Mutating a minibinder against a Thermopetrobacter DUF3572 protein

The starting design was an 88-residue minibinder that laid its second helix across a mostly helical surface of the target, a DUF3572 family protein from an unclassified Thermopetrobacter (possibly just one domain of it).

Target sequence: MGAGMKHKGMPDAEVSAALALRALEWLLRDDGRRERFMAMTGCGPEDLRAAAEAPWLLVAVLDYLLGDESLLLAFCADCDIAPDMPRLAHLRLTRS

Starting binder sequence: QKLVLEIEKPSNGKYEFEIYVEDEGPEIMELEFERISGNKIKLKFRYNGKEYEFEVEANDEQLPAVLEKAATLIKVLFLVDKFEKDKQ

The predicted pose of the binder on its target:
Amino acid sequence: MGAGMKHKGMPDAEVSAALALRALEWLLRDDGRRERFMAMTGCGPEDLRAAAEAPWLLVAVLDYLLGDESLLLAFCADCDIAPDMPRLAHLRLTRS
Amino acid sequence: QKLVLEIEKPSNGKYEFEIYVEDEGPEIMELEFERISGNKIKLKFRYNGKEYEFEVEANDEQLPAVLEKAATLIKVLFLVDKFEKDKQ
């Protein structure tokens, strides 16, 4: 993990983007999670390939997780991330 | 199902990544990275028979985070390409 992804403070923009990208990877690794994410957000393969240069997608990933508590907690548990970090990362990416 | 990324610095002055996909074992992405000058770094990786090259800027403090983001992006690209190949 990156130096700031597990940090308990307010994440900066770079750490927040890295967390969102990690969450995207986690969603894509499981067929069921991937299909539901793509259906619910309308994201297609071309959007996913541009993720590093698509702030709107990174925000959408975090927004999707924040709207599903059991999924959010599963992500945090699987990736060893403090449970409040996705909300803080989402806040950081949306406040700019 | 776990995707494992290890970062090693070989003695030859290059960093090599080996991405291990537990369910598929033999699908390995190779990433080489070379420092061109102080902050400029060339990333070269091979995935699914293709080579990709990028240049990034990162000082020594930023480098671990930049590499981790690049590795995560590579995993995302791999996963997207994989599920599209299944559809053909």

The binder's Thr72, Leu73, Val76, Leu79, Val80 and Phe83 covered a hydrophobic strip that included the target's Leu21, Leu24, Leu28, Met38, Pro45 and Leu48. Salt bridges lined the edges: binder Lys69 paired with target Glu14, binder Lys75 with target Glu25, and binder Asp81 and Glu84 with target Arg49. All structures and outcomes here come from modelling, so they are plausible predictions that no experiment has checked. Every mutation was made in the binder.

1. V76I ranked better than the starting design. In the middle of the binding helix, Val76 had rested against the target's Leu24 and Glu25. Isoleucine kept both and also reached Leu21 and Leu28, so its extra carbon probably filled spare room in the hydrophobic strip. At the edges, binder Leu3 picked up target Arg22 and binder Glu27 paired with target Arg29, while binder Glu68 left target Met1. This mutant became the best design so far.

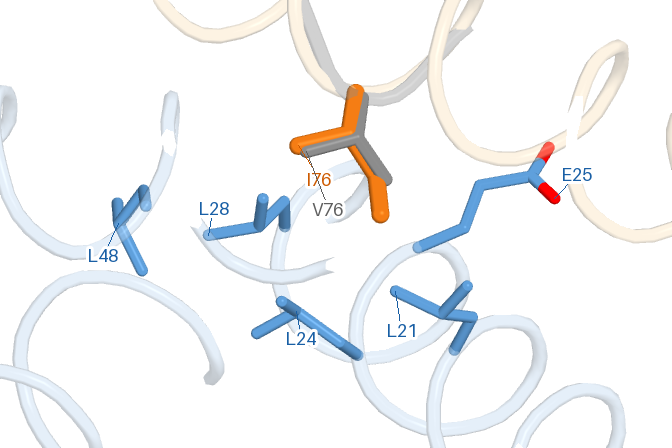
V76I among the target's Leu21, Leu24, Glu25, Leu28 and Leu48, with the old side chain gray, the new one orange and target residues blue. In every panel, a dashed line is a polar contact in that particular model; the discussion ignores those that don't recur across predictions.

2. Y47F+K69R ranked about level with the best design so far. Tyr47, on the binder's third strand, had only grazed target Arg29, and phenylalanine made no lasting contact. Arg69 reproduced what lysine had done in the binding helix, pairing with target Glu14 and lying along Ala17, Ala18 and Leu21. Both offer a long stem with a positive tip, which likely made them interchangeable. Neither mutation was kept.

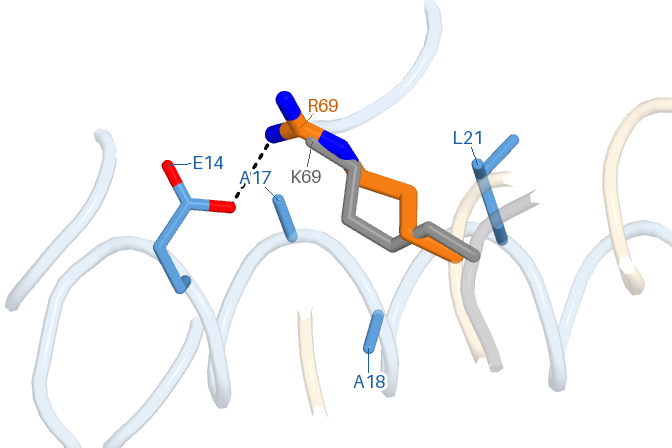
K69R beside the target's Glu14, Ala17, Ala18 and Leu21.

3. With E61R+K69R, predicted affinity was essentially unchanged. Binder position 61 lay in a loop and did not engage the target with either charge, while Arg69 again matched lysine's contacts. As in the previous mutant, the binder's Leu3 and Glu27 let go of target Arg22 and Arg29 at no apparent cost, suggesting that those edge contacts mattered little. The pair was set aside.

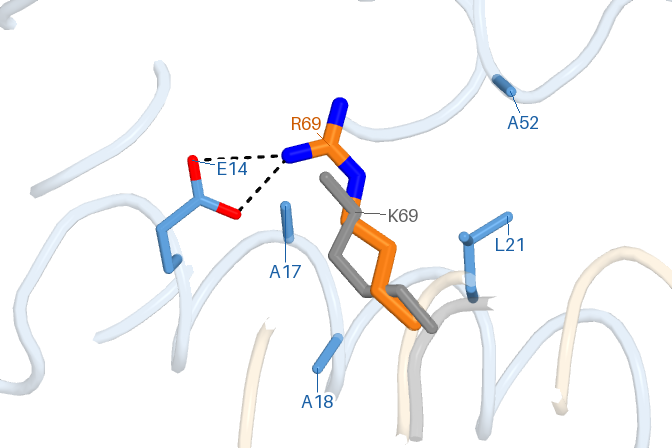
K69R with the target's Glu14, Ala17, Ala18, Leu21 and Ala52.

4. A65T made no real difference to the ranking. Early in the binding helix, Ala65 had just brushed the target's Glu14 and Ala18. The larger threonine settled against Glu14 and Val15. There was evidently room for it, but the closer contact brought no clear gain, and alanine stayed.

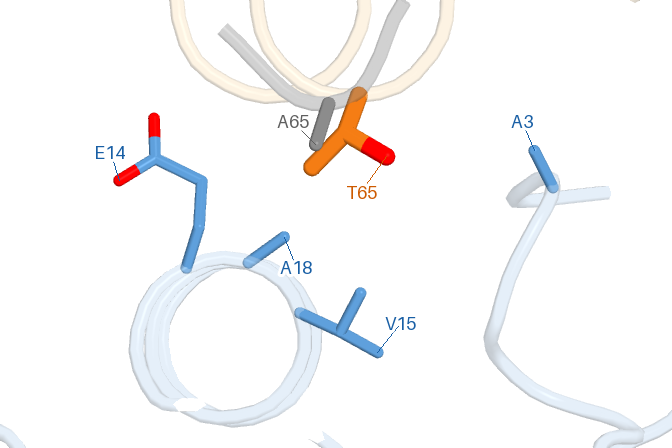
A65T near the target's Ala3, Glu14, Val15 and Ala18.

5. V80E was expected to reduce affinity sharply. Val80 had nestled against the target's Pro45, Leu48 and Arg49. Glutamate still touched the first two and formed a salt bridge with Arg49, but binder Asp81 lost its own bridge to that arginine, and binder Phe83 came off Pro45. The mutation thus traded one ion pair for another while probably forcing a charged group to shed water in a greasy site. Valine was retained.

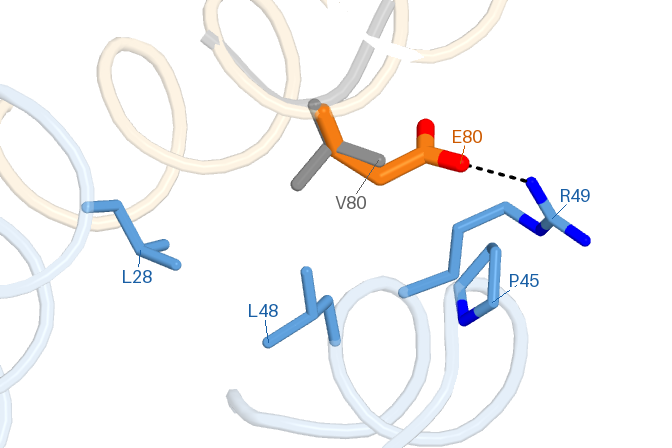
V80E facing the target's Leu28, Pro45, Leu48 and Arg49.

6. Y47S+F83K ranked worse, and the binder shifted on the target. Serine gave up Tyr47's faint touch on target Arg29. Late in the binding helix, Phe83 had covered the target's Arg34, Met38, Pro45 and Leu48. Lysine found a salt bridge with target Asp31, but of the old partners it kept only the like-charged Arg34. Binder Ile76 also lost target Leu28. Removing the ring was a plausible cause, though the mutations were not tested apart. Both were dropped.

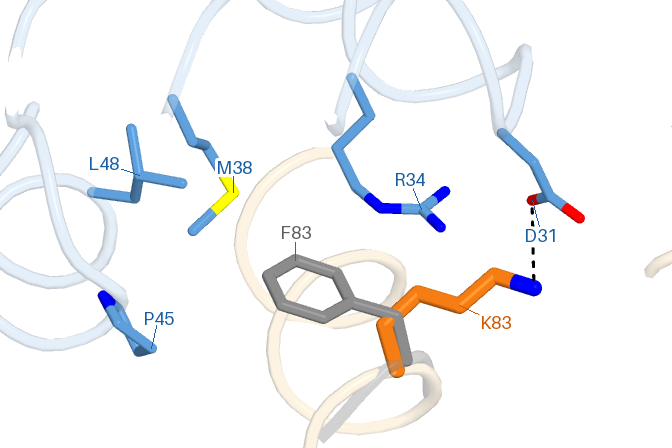
F83K among the target's Asp31, Arg34, Met38, Pro45 and Leu48.

7. For Q1S+K69R, the ranking stayed about where it was. The binder's N-terminal glutamine had only skimmed target Asp78, and serine held on to nothing. Arg69 once more behaved like lysine. A hydrogen bond appeared between binder Gln62 and target Asp12 without any net benefit. V76I remained the only mutation carried forward.

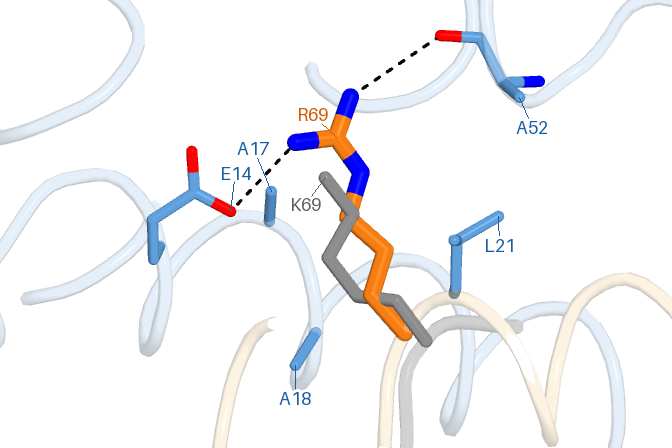
K69R against the target's Glu14, Ala17, Ala18, Leu21 and Ala52.

8. E84I lowered the predicted affinity. Near the end of the binding helix, Glu84 had leaned on target Pro45 and paired with Arg49. Isoleucine preserved the proline contact but could not form the salt bridge, and the binder's Ile76 and Leu79 both lost target Leu28. An acid seemed to suit this rim position, in contrast to position 80 just one turn away, so glutamate stayed.

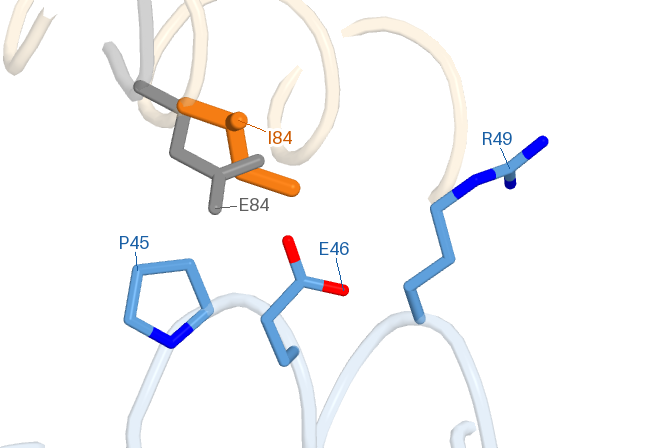
E84I next to the target's Pro45, Glu46 and Arg49.

9. L5S+T72A was expected to enhance affinity. Position 5, in the binder's first helix, was off the interface before and after. Thr72 had touched the target's Leu21 and Glu25, whereas alanine touched only Leu21. Meanwhile binder Leu73 gained target Leu21 and Ala51, and binder Tyr20 came against target Arg29. A smaller, helix-friendly residue at 72 may have let its neighbours seat more closely, but an indirect effect of L5S could not be excluded. This became the best design so far.

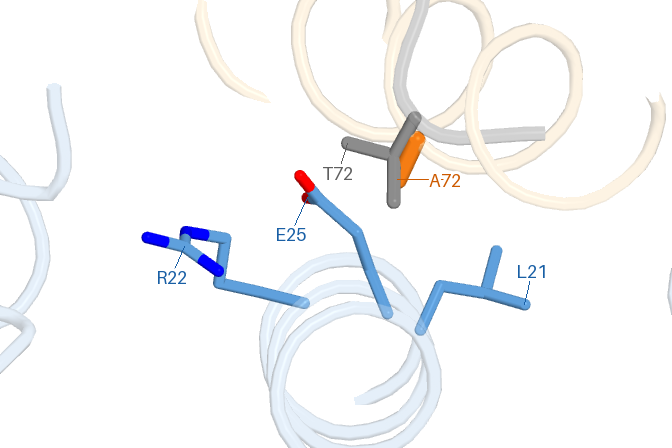
T72A beside the target's Leu21, Arg22 and Glu25.

10. A65T+F83Y ranked better again. Thr65 met the target's Glu14 and Val15, as alanine already did in this background. Tyr83 kept phenylalanine's contacts with target Arg34 and Met38 and exchanged Leu48 for Pro45, while binder Lys69 added close contact with target Glu14. A ring with a polar tip could suit a site bordered by both methionine and arginine. A65T had been neutral earlier, which hinted at the tyrosine, but that was in a different background and F83Y was never tested alone. Both were carried into the new best design so far.

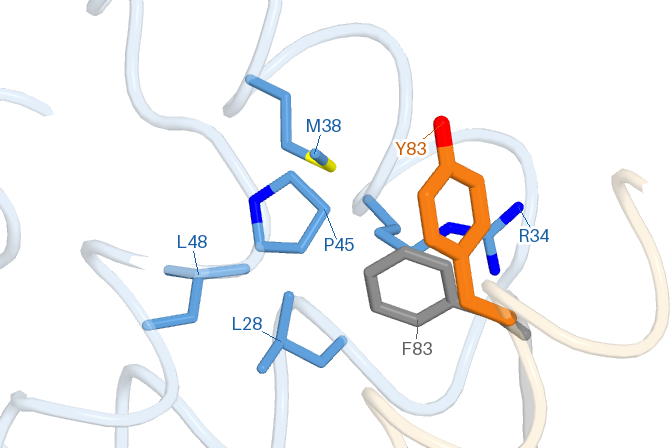
F83Y among the target's Leu28, Arg34, Met38, Pro45 and Leu48.

11. A drop in affinity was predicted for K82E. Although position 82 belonged to the binding helix, neither lysine nor glutamate there engaged the target. The only contact change was that binder Lys75 moved away from the like-charged target Arg22, which should hardly have hurt. The contacts did not explain the result, and lysine was kept.

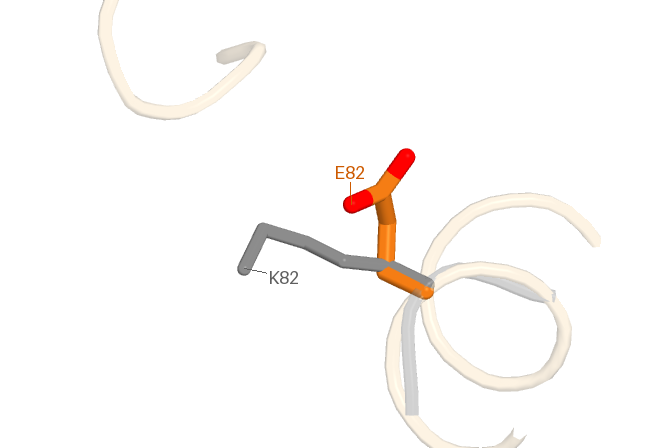
K82E, with no target residue near enough to draw.

12. L3F+R46E left the ranking much the same. Position 3 in the binder's first helix and position 46 on its third strand were both clear of the target, before and after. A bulkier side chain and a reversed charge were tolerated together, presumably because the interface was undisturbed. They were not adopted.

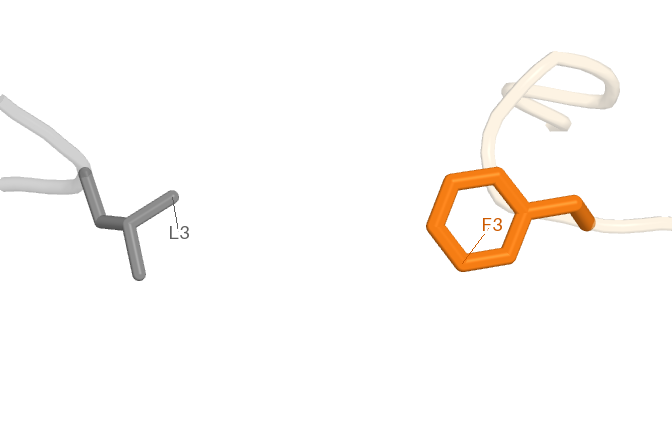
L3F, with the old binder overlaid on the new pose and no target residue within drawing range.

13. Y20R+E68A ranked below the best design so far. From a binder loop, Tyr20 had lain against target Arg29 and hydrogen-bonded to it. Arginine made only glancing contact and brought a like charge to that spot. In the binding helix, Ala68 lost glutamate's light touches on the target's N-terminal residues, and binder Lys69 loosened its contact with target Glu14. Losing the tyrosine looked the likelier cause, but neither mutation was isolated, and both were discarded.

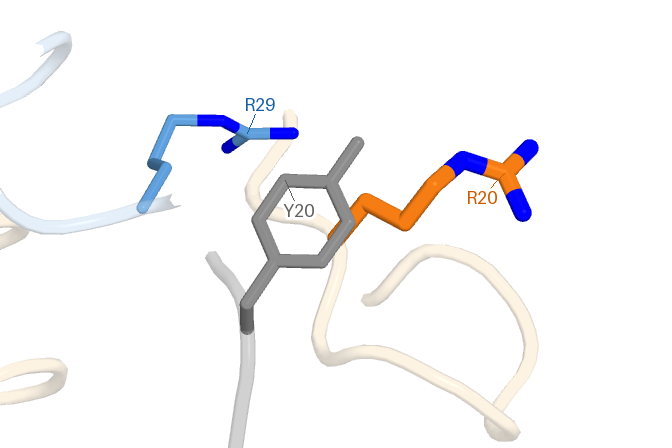
Y20R near the target's Arg29, with the old binder overlaid on the new pose.

14. V66L+L73V was expected to weaken binding. Both mutations lay in the binding helix. Val66 had touched target Glu14, which leucine did not. Leu73 had spanned the target's Leu21, Ala51 and Ala52, whereas the shorter valine reached only Leu21, possibly leaving a gap over the alanines. Binder Lys69 also sat less snugly on target Glu14. Either mutation could have been responsible, and neither was kept.

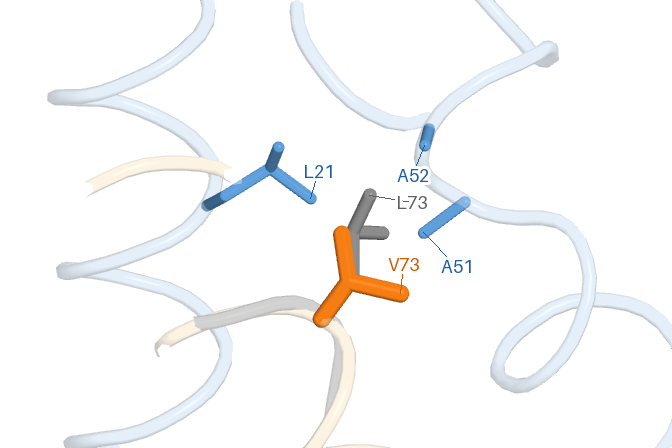
L73V opposite the target's Leu21, Ala51 and Ala52.

15. V66H ranked worse. Histidine still touched target Glu14, as valine had, although the distant binder Tyr20 no longer lay against target Arg29. The local contacts gave no clear explanation. Both larger replacements at 66 appeared in poorer mutants, so a compact side chain may fit best, though only histidine was tested alone. Valine stayed.

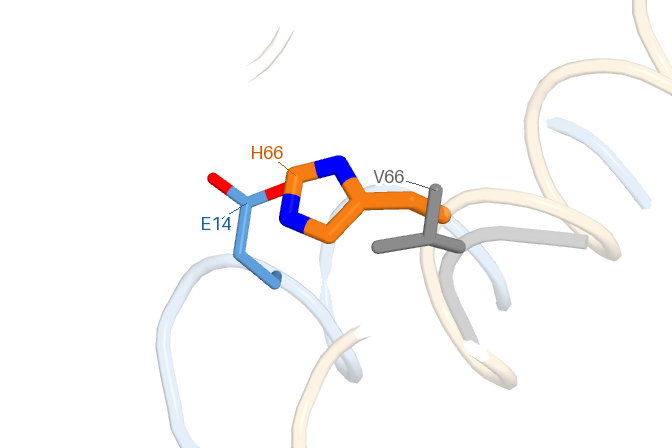
V66H beside the target's Glu14.

16. No appreciable change in affinity was predicted for L3F+E27V. Neither position 3 nor position 27, on the binder's second strand, held the target before or after. Elsewhere, binder Glu22 paired with target Arg29 as binder Tyr20 stopped resting on it, binder Val56 met target Glu14 as binder Lys69 eased off it, and binder Gln62 hydrogen-bonded to target Asp12. These exchanges may have cancelled out, and the best design so far stood.

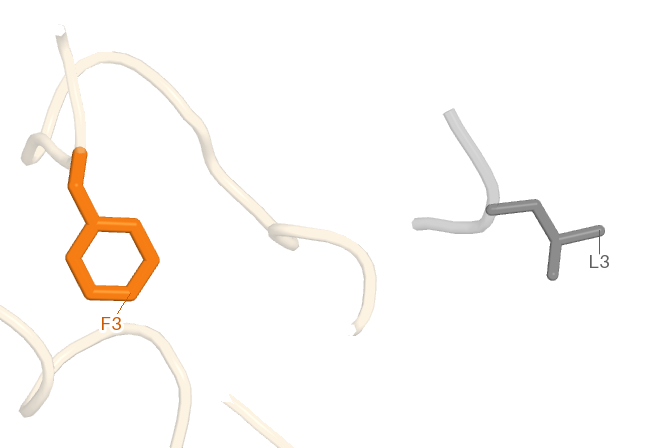
L3F, shown with the old binder superimposed on the new pose and no target residue close enough to include.

17. E51K ranked worse. Position 51, on the binder's fourth strand, made no persistent contact with either side chain. Binder Lys75 drew away from target Arg22, but that had also happened in the previous, neutral mutant. Nothing at the interface accounted for the decline, and the mutation was dropped.

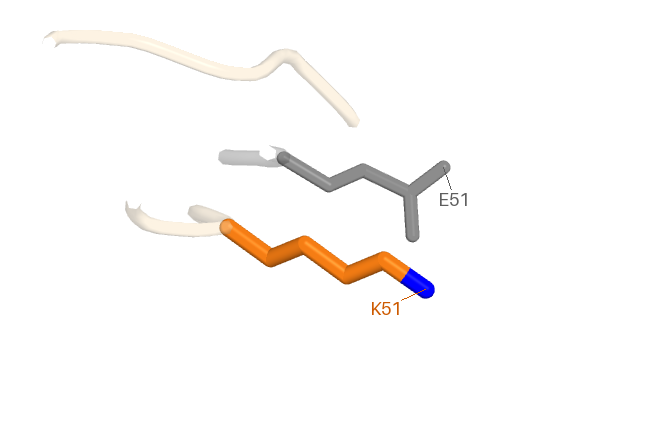
E51K, too far from the target for any of its residues to be drawn.

The best design overall was mutant 10, carrying L5S+A65T+T72A+V76I+F83Y. It ranked far better than the start, and its interface was predicted with confidence.

Final binder sequence: QKLVSEIEKPSNGKYEFEIYVEDEGPEIMELEFERISGNKIKLKFRYNGKEYEFEVEANDEQLPTVLEKAAALIKILFLVDKYEKDKQ

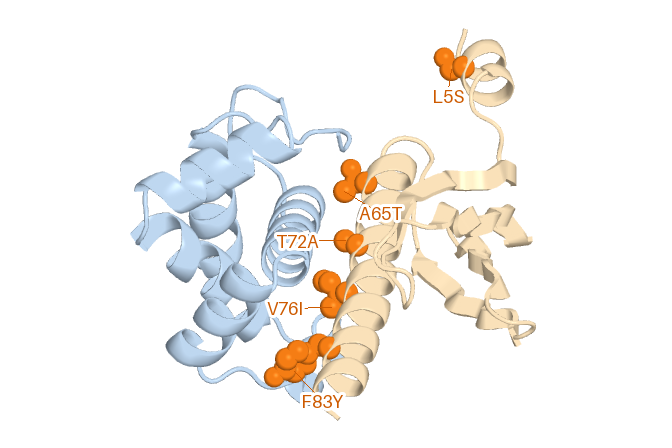
The final complex, with the target pale blue, the binder pale orange and the side chains that differ from the start as orange spheres.

For this target, the predictions favored a helix with a hydrophobic face and charged edges. At its centre, they favored isoleucine at binder position 76, spanning the target's Leu21, Leu24 and Leu28, and valine at 80, against target Pro45 and Leu48. Binder Leu73 and Leu79 completed that face. Alanine at 72 and an aromatic ring at 83, tyrosine in the best design, also looked suitable, though that evidence came from paired mutations.

Along the edges, the predictions supported lysine or arginine at binder position 69 for target Glu14, and glutamate at 84, alongside Asp81, for target Arg49. Valine was preferred at binder position 66, either alanine or threonine fitted at 65, and binder Tyr20 offered a possibly useful hold on target Arg29.

The clearest things to avoid were an acid at binder position 80, even one that formed a salt bridge, and loss of the acid at 84. Lysine at 83, arginine at 20 and a shorter side chain at 73 were suspect but never isolated. The predictions also disfavored K82E and E51K, so even positions off the interface could not be assumed free to change.